# Side-chain changes in a nanobody designed against a histidine kinase domain

The target is a histidine kinase domain-containing protein from the Terrabacteria group.

Target sequence: MEPTLFRIIQEAMNNARKHARAKNVEVAVAFQPHAVSAIVRDDGVGFDVAAAEGRLDSGRHLGMISMRERAELEKGRLEIRSQIGKGTEVRVSFEH

Starting nanobody, numbered sequentially like the target: EVQLVESGGGLVQAGGSLRLSCVASGITLSKLLNAWYRQPPGNERDWVATIINGYGLYADSVKGRFTVSRDNAKNTLYLQMNSLEPEDTATYYCWDWKNDIWGQGTLVTVSS

In silico complex, binder last:
């Protein structure tokens, strides 16, 4: 779980640096009795999530697939929220 | 200039302990994310531990034996390594996400 959580955080942070040209990136991790979760939020350019998921040659598409697959292997939940001009937020949680 | 310098490596017998230090200059370690990686002889660099907001995340092979911590006053990242095993033999590197820089490494050798 912790290795998977770190890899998802790392990918989200790399996307913020590589694709979003964000000035600020925020990262938080929360440990709860029944869950562990993380949020990576940036103030970059943002993107259209549906459009990016449809583009096979997009680095964002491959990064999103990787994060979703990592989360699914451990029955986690992954949410990506982004809008052009509004930055990006990646949330991941694992219940136990 | 931004620089990370590791120290504290050496030769130690199995079951022993070492504390590694990573001193930063040109950046403040209290930012986002710092990590330790290691490169065993003849192998690729592997993730060991990460500190985020004062919480540590650990590779399965070191969980319960290693502890990552940060001293903001000294601008230093630490890795406390207990119950060392020969398989922990590696060059250990600290890494800063924001500047994408690595230290030069410190060698840890664990003998049986």
């Amino acid at each position: 779980m912790e290795p998977t959580l770190f890899r998802i955080i790392q990918e989200a942070m790399n996307n913020a640096r590589k694709h979003a040209r964000a000035k600020n990136v925020e990262v938080a991790v929360a440990f709860q009795p029944h869950a562990v979760s993380a949020i990576v939020r940036d103030d970059g350019v943002g993107f259209d999530v549906a459009a990016a998921e449809g583009r096979l040659d997009s680095g964002r598409h491959l990064g999103m697939i990787s994060m979703r697959e990592r989360a699914e292997l451990e029955k986690g939940r992954l949410e990506i929220r982004s809008q052009i001009g509004k930055g990006t937020e990646v949330r991941v949680s694992f219940e136990h | 200039e931004v620089q990370l310098v590791e120290s504290g490596g050496g030769l130690v017998q199995a079951g022993g302990s070492l504390r590694l230090s990573c001193v930063a200059s040109g950046i403040t370690l209290s930012k986002l994310l710092n990590a330790w990686y290691r490169q065993p002889p003849g192998n690729e660099r592997d993730w060991v531990a990460t500190i985020i907001n004062g919480y540590g995340l650990y590779a399965d092979s070191v969980k319960g034996r290693f502890t990552v911590s940060r001293d903001n006053a000294k601008n230093t990242l630490y890795l406390q390594m207990n119950s060392l095993e020969p398989e922990d033999t590696a060059t250990y590197y600290c890494w800063d996400w924001k500047n994408d820089i690595w230290g030069q490494g410190t060698l840890v050798t664990v003998s049986s």

All structures and effects on binding described here are predicted by computation, and none has been measured.

## Trial 1: L32G/I52V/L57K

L32G/I52V/L57K is predicted to diminish binding greatly relative to the starting design, the first template. No reliable pose emerges. In the template, CDR1 residue L32 rests on target M13 and V25, while in CDR2, I52 meets target I9, V27 and V29, and L57 meets target E2, F6 and F31. Shrinking two nonpolar side chains and charging a third probably weakens this largely hydrophobic contact.

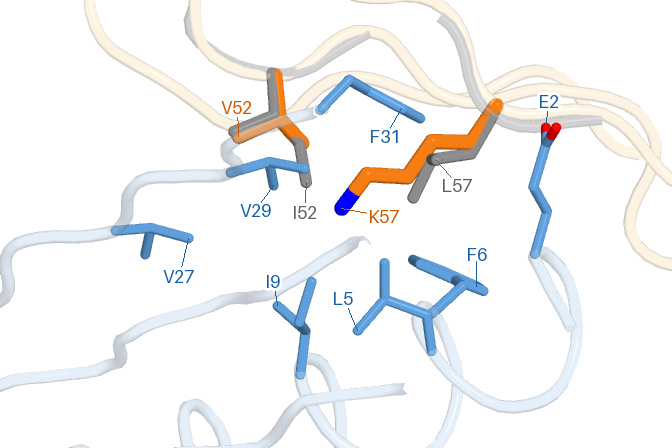
L57K and I52V are overlaid on the template's pose near target F6, I9, V29 and F31, with old side chains gray, new ones orange and target residues blue. These views use one predicted model apiece and draw its polar contacts as dashes; only those that persist from model to model count as bonds in the text.

## Trial 2: L32I/L57A/D100E

For L32I/L57A/D100E, predicted binding is sharply reduced. The variant cannot be placed with confidence. Alanine is probably too short to replace binder L57 against target F6 and F31, and isoleucine changes the shape presented to target M13 and V25. Glutamate keeps the charge of CDR3 residue D100, which only grazes target R17. The individual effects cannot be separated.

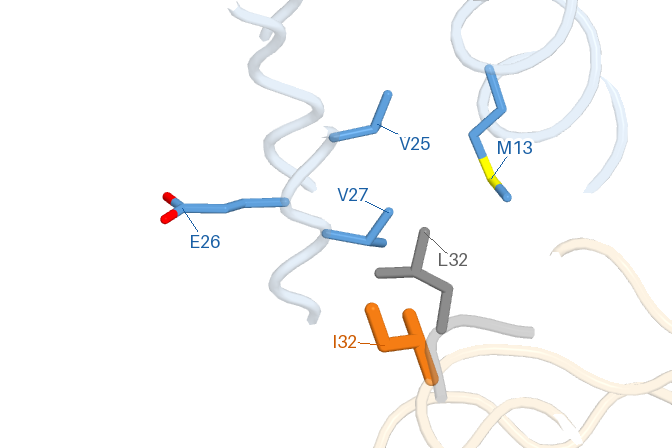
L32I is shown with target M13, V25 and V27.

## Trial 3: Y58K/W95S/W97V

The predicted effect of Y58K/W95S/W97V is negative, and the binding mode becomes uncertain. In the template, CDR3 residue W97 lies against target M13, R17 and V25 and hydrogen-bonds to target N14, which valine's small, nonpolar side chain could not reproduce. The other mutations may also contribute, although binder W95 hardly reaches target Q10 and CDR2 residue Y58 bonds to target E2 through its backbone.

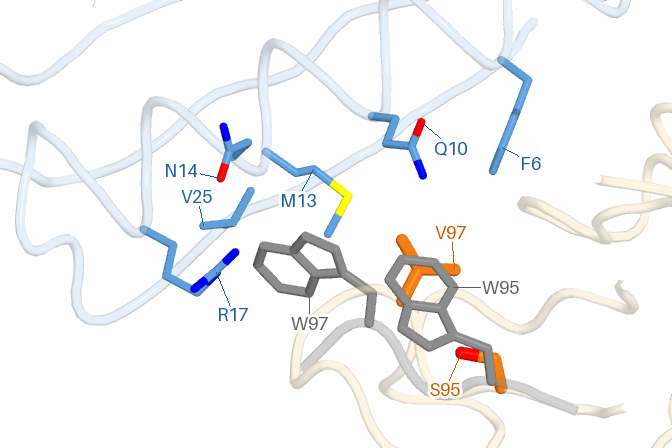
W97V and W95S are shown with target Q10, M13, N14 and R17.

## Trial 4: N34T/N53Q/W97Y

N34T/N53Q/W97Y is predicted to diminish binding severely. No dependable complex is obtained. CDR1 residue N34 has no lasting target contact, but CDR2 residue N53 hydrogen-bonds to the backbone of target V27, and the longer glutamine may misplace that amide. Tyrosine keeps an aromatic ring at binder position 97 but offers less surface and a different hydrogen-bond geometry.

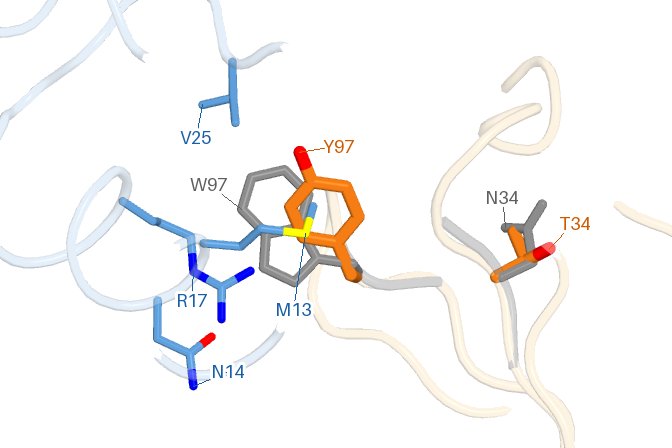
W97Y and N34T are overlaid on the template's pose near target M13, N14, R17 and V25.

## Trial 5: Y55A

Y55A is predicted to boost binding. The CDR2 tyrosine leans on target F31, whereas alanine touches V29 on the same target strand. A smaller side chain may let the loop settle more comfortably against the strand. The gain comes despite the loss of the hydrogen bond from binder W97 to target N14, and this variant becomes the template.

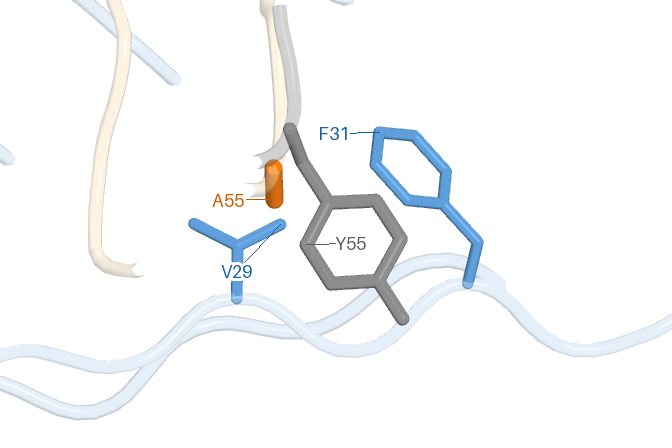
Y55A is shown with target V29 and F31.

## Trial 6: I52V

With I52V, predicted binding is essentially unchanged. The shorter binder side chain keeps target V27 and V29 and trades I9 for A28, while binder W97 regains its bond to target N14. Either branched, nonpolar residue appears to suit this patch. The template retains isoleucine.

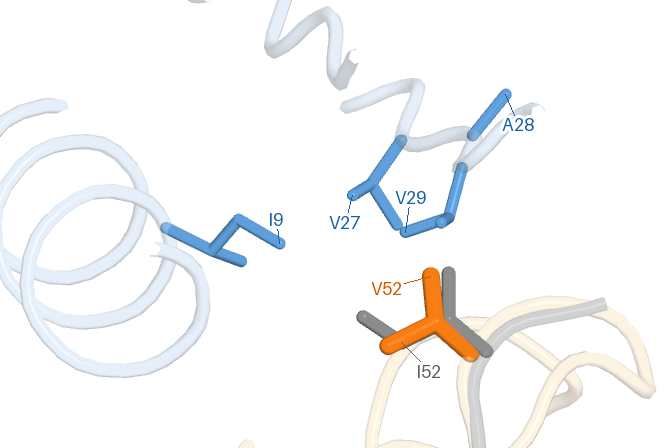
I52V is shown with target I9, V27, A28 and V29.

## Trial 7: N34T

The predicted effect of N34T is neutral. Neither side chain makes a persistent target contact, and the return of the bond between binder W97 and target N14 brings no evident benefit. This tolerance suggests that the loss in trial 4 arose from the other mutations there. The template stays the same.

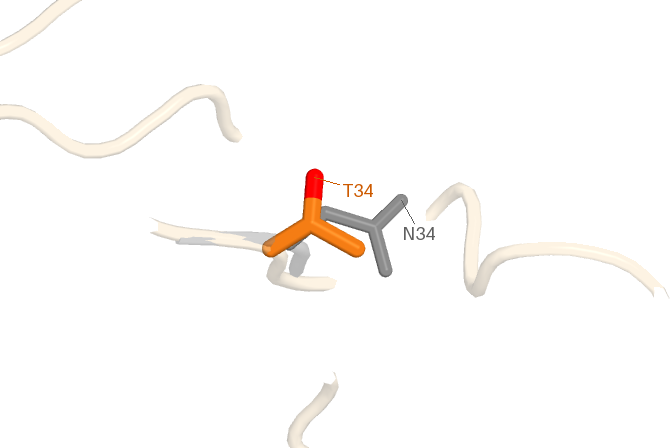
N34T is shown with no target residue close enough to be drawn.

## Trial 8: L33K/Y58R/K98N

Predicted binding is greatly reduced by L33K/Y58R/K98N. The model finds no convincing pose. CDR1 residue L33 sits against target F6 and M13, a nonpolar helix surface where a lysine charge would probably be costly to bury. Binder Y58 bonds to target E2 through its backbone and binder K98 only brushes target R17, but neither replacement can be ruled out as a cause.

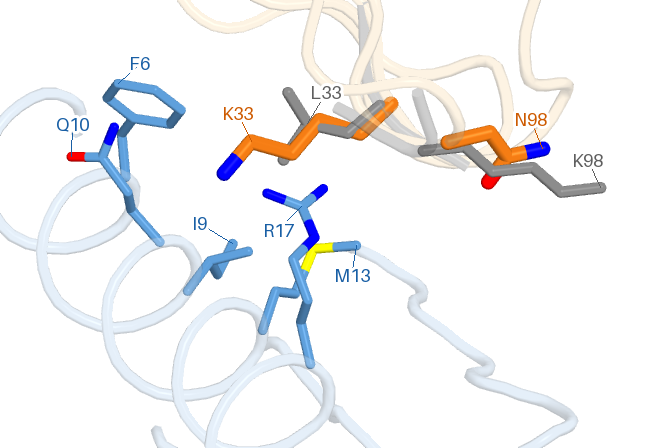
L33K and K98N are overlaid on the template's pose near target F6, M13 and R17.

## Trial 9: L33D/T50R/Y58W

L33D/T50R/Y58W has a strongly negative predicted effect. The complex is again poorly defined. Binder L33 and CDR2 residue T50 both touch target F6, so these mutations bring charges, and the bulk of arginine, to an aromatic surface. Together with trial 8, this suggests that either charge suits position 33 poorly, although both variants also replace binder Y58.

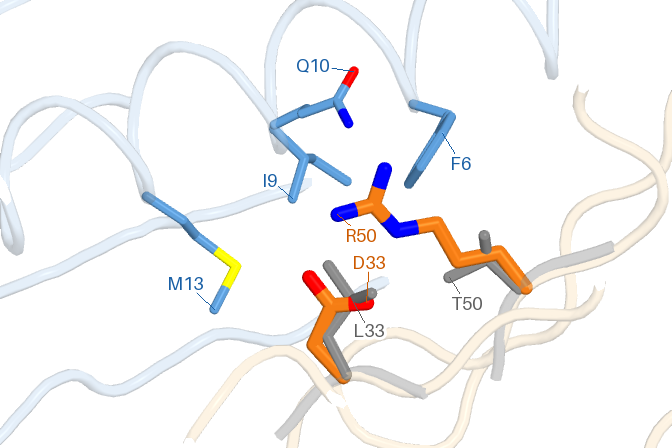
L33D and T50R are overlaid on the template's pose near target F6, I9, Q10 and M13.

## Trial 10: N34T/I52V/G56T

Predicted binding is improved by N34T/I52V/G56T. Binder T34 still has no steady contact, V52 keeps target I9, V27 and V29, and T56, like the glycine before it, only skims target E2 and F31. Elsewhere, binder N53 now rests on target V27, W97 hydrogen-bonds to the backbone of target M13, and D100 lies against target R17, while binder L33 leaves target F6.

Because N34T and I52V are each neutral alone, G56T may be responsible, perhaps by restricting the CDR2 backbone. It is not tested alone, however, and the combination may matter. All three mutations enter the template.

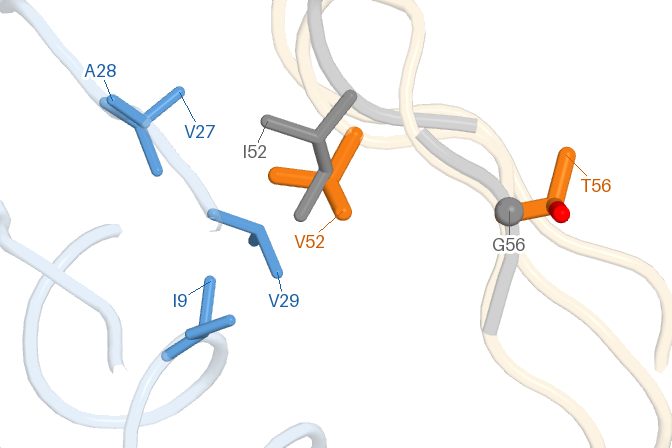
I52V and G56T are shown with target I9, V27, A28 and V29.

## Trial 11: N53E/L57I/Y58E

N53E/L57I/Y58E is predicted to diminish binding substantially. No trustworthy pose results. Glutamate cannot donate the hydrogen bond that binder N53 may supply to the target V27 backbone, and a glutamate at position 58 could repel target E2. Isoleucine also reshapes binder L57, which in this template touches target E2, L5, F6 and F31.

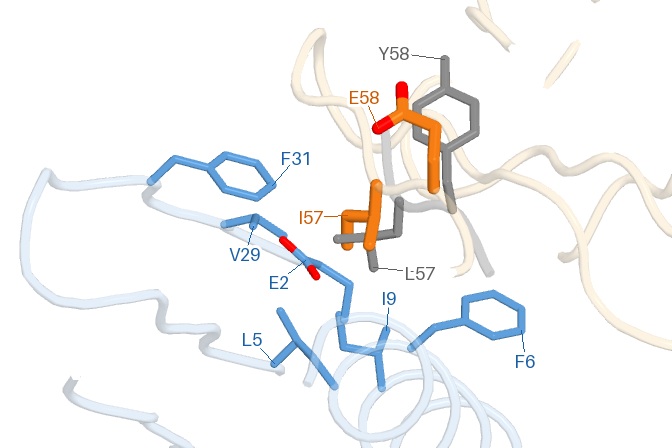
L57I and Y58E are shown with target E2, L5, F6 and F31.

## Trial 12: Y58K/W97Y/D100Y

With Y58K/W97Y/D100Y, predicted binding is heavily reduced. The nanobody's position cannot be resolved. In the template, binder D100 forms a salt bridge with target R17, which neutral tyrosine cannot maintain. Binder W97 lies against target M13, R17 and V25 and bonds to the M13 backbone. Disturbing both may loosen CDR3, with the share due to Y58K unknown.

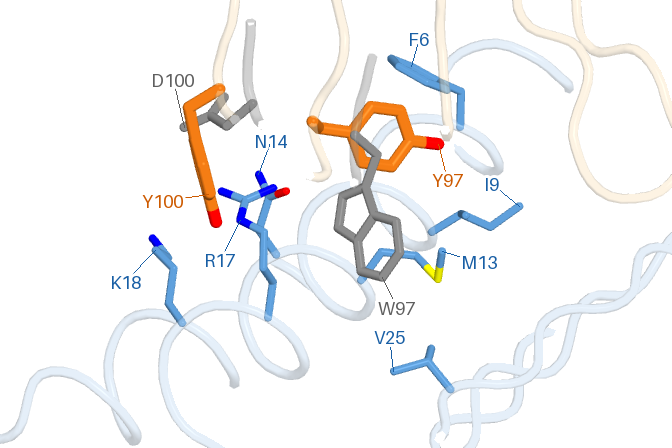
W97Y and D100Y are overlaid on the template's pose near target M13, R17 and V25.

## Trial 13: L32V

The predicted effect of L32V is strongly negative. Binder L32 spans target M13 on the helix and V25 and V27 on the strand, whereas valine makes no stable contact. Binder V52 also loses target I9, and N53 no longer rests against target V27, although W97 recovers its bond to target N14. Leucine's reach seems to help seat the neighboring loop, which may also explain part of the loss in trial 1.

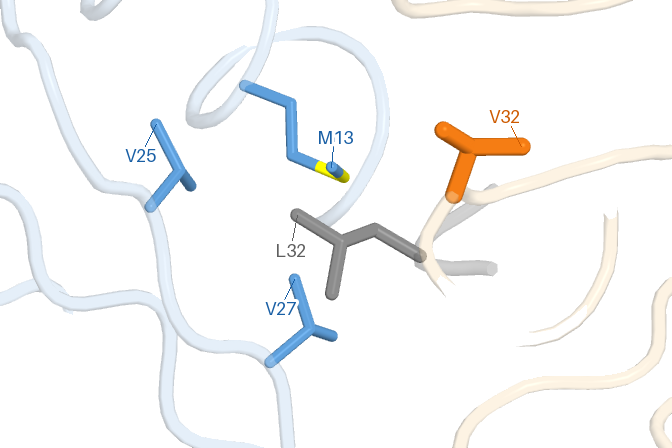
L32V is shown with target M13, V25 and V27.

## Trial 14: L57I

L57I is predicted to diminish binding. Isoleucine keeps target E2, F6 and F31 but loses L5, and the restored bond between binder W97 and target N14 does not compensate. Since the two side chains are isomers, this site appears to select for shape as well as hydrophobicity, favoring a branch farther from the backbone.

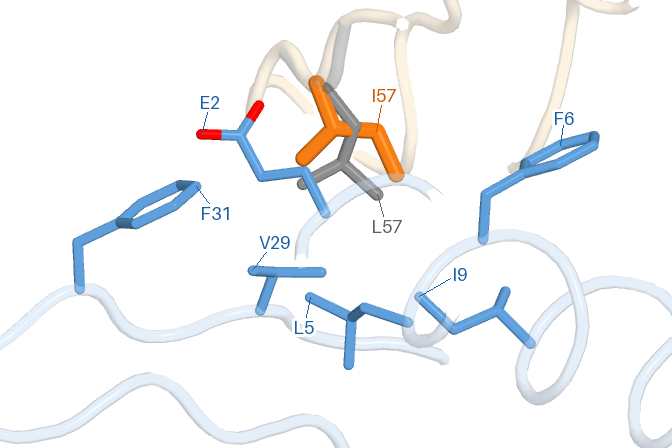
L57I is shown with target E2, L5, F6 and F31.

## Trial 15: L32H/L57F/D100W

For L32H/L57F/D100W, predicted binding is drastically reduced. No credible arrangement of the complex appears. Rigid rings replace both binder leucines just shown to be sensitive to shape, and may fit poorly around target M13 and F6. Tryptophan also removes the charge that pairs binder D100 with target R17. Any of these changes could contribute.

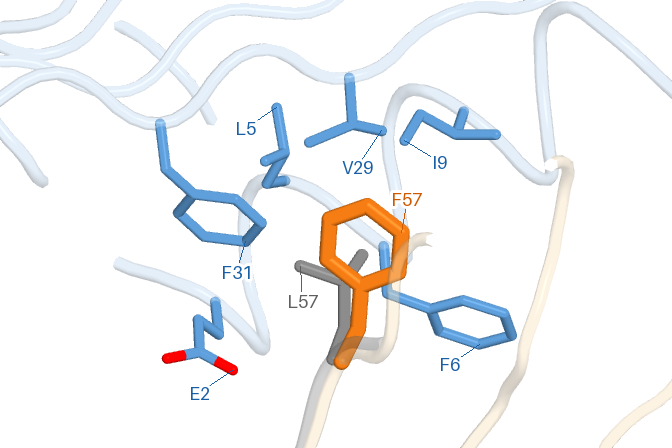
L57F is overlaid on the template's pose near target L5, F6, I9 and F31.

## Trial 16: L32N/T50S/A55L

L32N/T50S/A55L has a large negative predicted effect. Binder N32 still touches target M13 and hydrogen-bonds to the V25 backbone, but gives up leucine's nonpolar contact with target V25 and V27. Binder S50 retains target F6, L55 reaches target F31 as well as V29, and L57 loses target L5. The new contacts probably cannot repay the lost packing. Renewed bulk at position 55 may also hurt, consistent with trial 5.

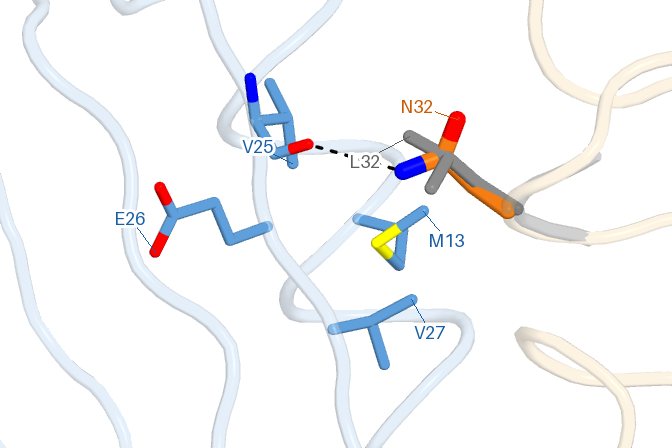
L32N is shown with target M13, V25 and V27.

## Trial 17: T50N/N53Y/Y58F

Predicted binding is much reduced with T50N/N53Y/Y58F. The pose is too uncertain to interpret. Asparagine puts a more polar group where binder T50 meets target F6, and tyrosine is unlikely to preserve the short hydrogen bond from binder N53 to the target V27 backbone. Phenylalanine could in principle keep the backbone bond from position 58 to target E2, but its effect is not isolated.

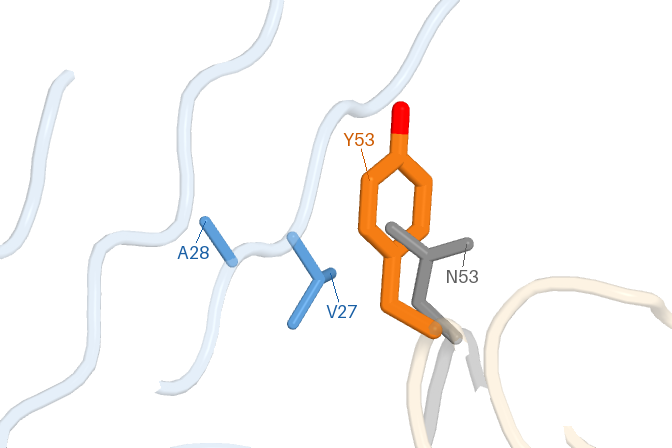
N53Y is shown with target V27 and A28.

## The design carrying N34T/I52V/Y55A/G56T

The best design is the template from trial 10. Its predicted binding is greatly improved over the start, and its interface is modelled with confidence.

Final sequence: EVQLVESGGGLVQAGGSLRLSCVASGITLSKLLTAWYRQPPGNERDWVATIVNGATLYADSVKGRFTVSRDNAKNTLYLQMNSLEPEDTATYYCWDWKNDIWGQGTLVTVSS

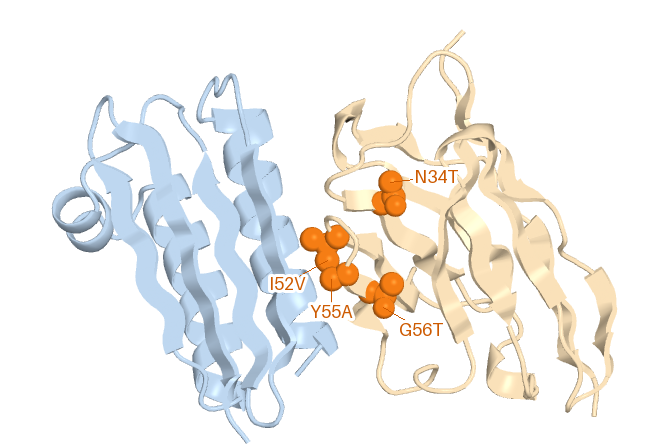
The final complex is shown with the target pale blue, the binder pale orange and side chains that differ from the start as orange spheres.

## What the predictions favor against this target

The predictions favor close nonpolar packing where the target's helix meets its strand. The clearest preferences are for leucine at binder position 32, against target M13, V25 and V27, and at 57, against target E2, L5, F6 and F31. Even conservative replacements there reduce predicted binding. Position 52 accepts isoleucine or valine, and alanine is preferred to tyrosine at 55. Threonine at 56 is supported only in combination, while position 34 tolerates asparagine or threonine.

Other preferences are less certain because they rest on combined mutations. They point to keeping binder L33 against target M13, T50 against F6, N53 bonded to the V27 backbone, W97 across M13, R17 and V25, and D100 paired with R17. Every variant replacing binder Y58 also fares worse, which its backbone bond to target E2 does not explain. The framework contacts remain untested: binder Y37 bonds to target Q10, Y37 and W47 meet target F6, W47 and D60 meet P3, and K63 forms a salt bridge with E2.

The predictions argue against shortening or reshaping L32 and L57 and, more tentatively, against placing charges or extra bulk on the nonpolar patch. An added hydrogen bond is no assurance of improvement, since the one from binder W97 to target N14 comes and goes without tracking predicted binding.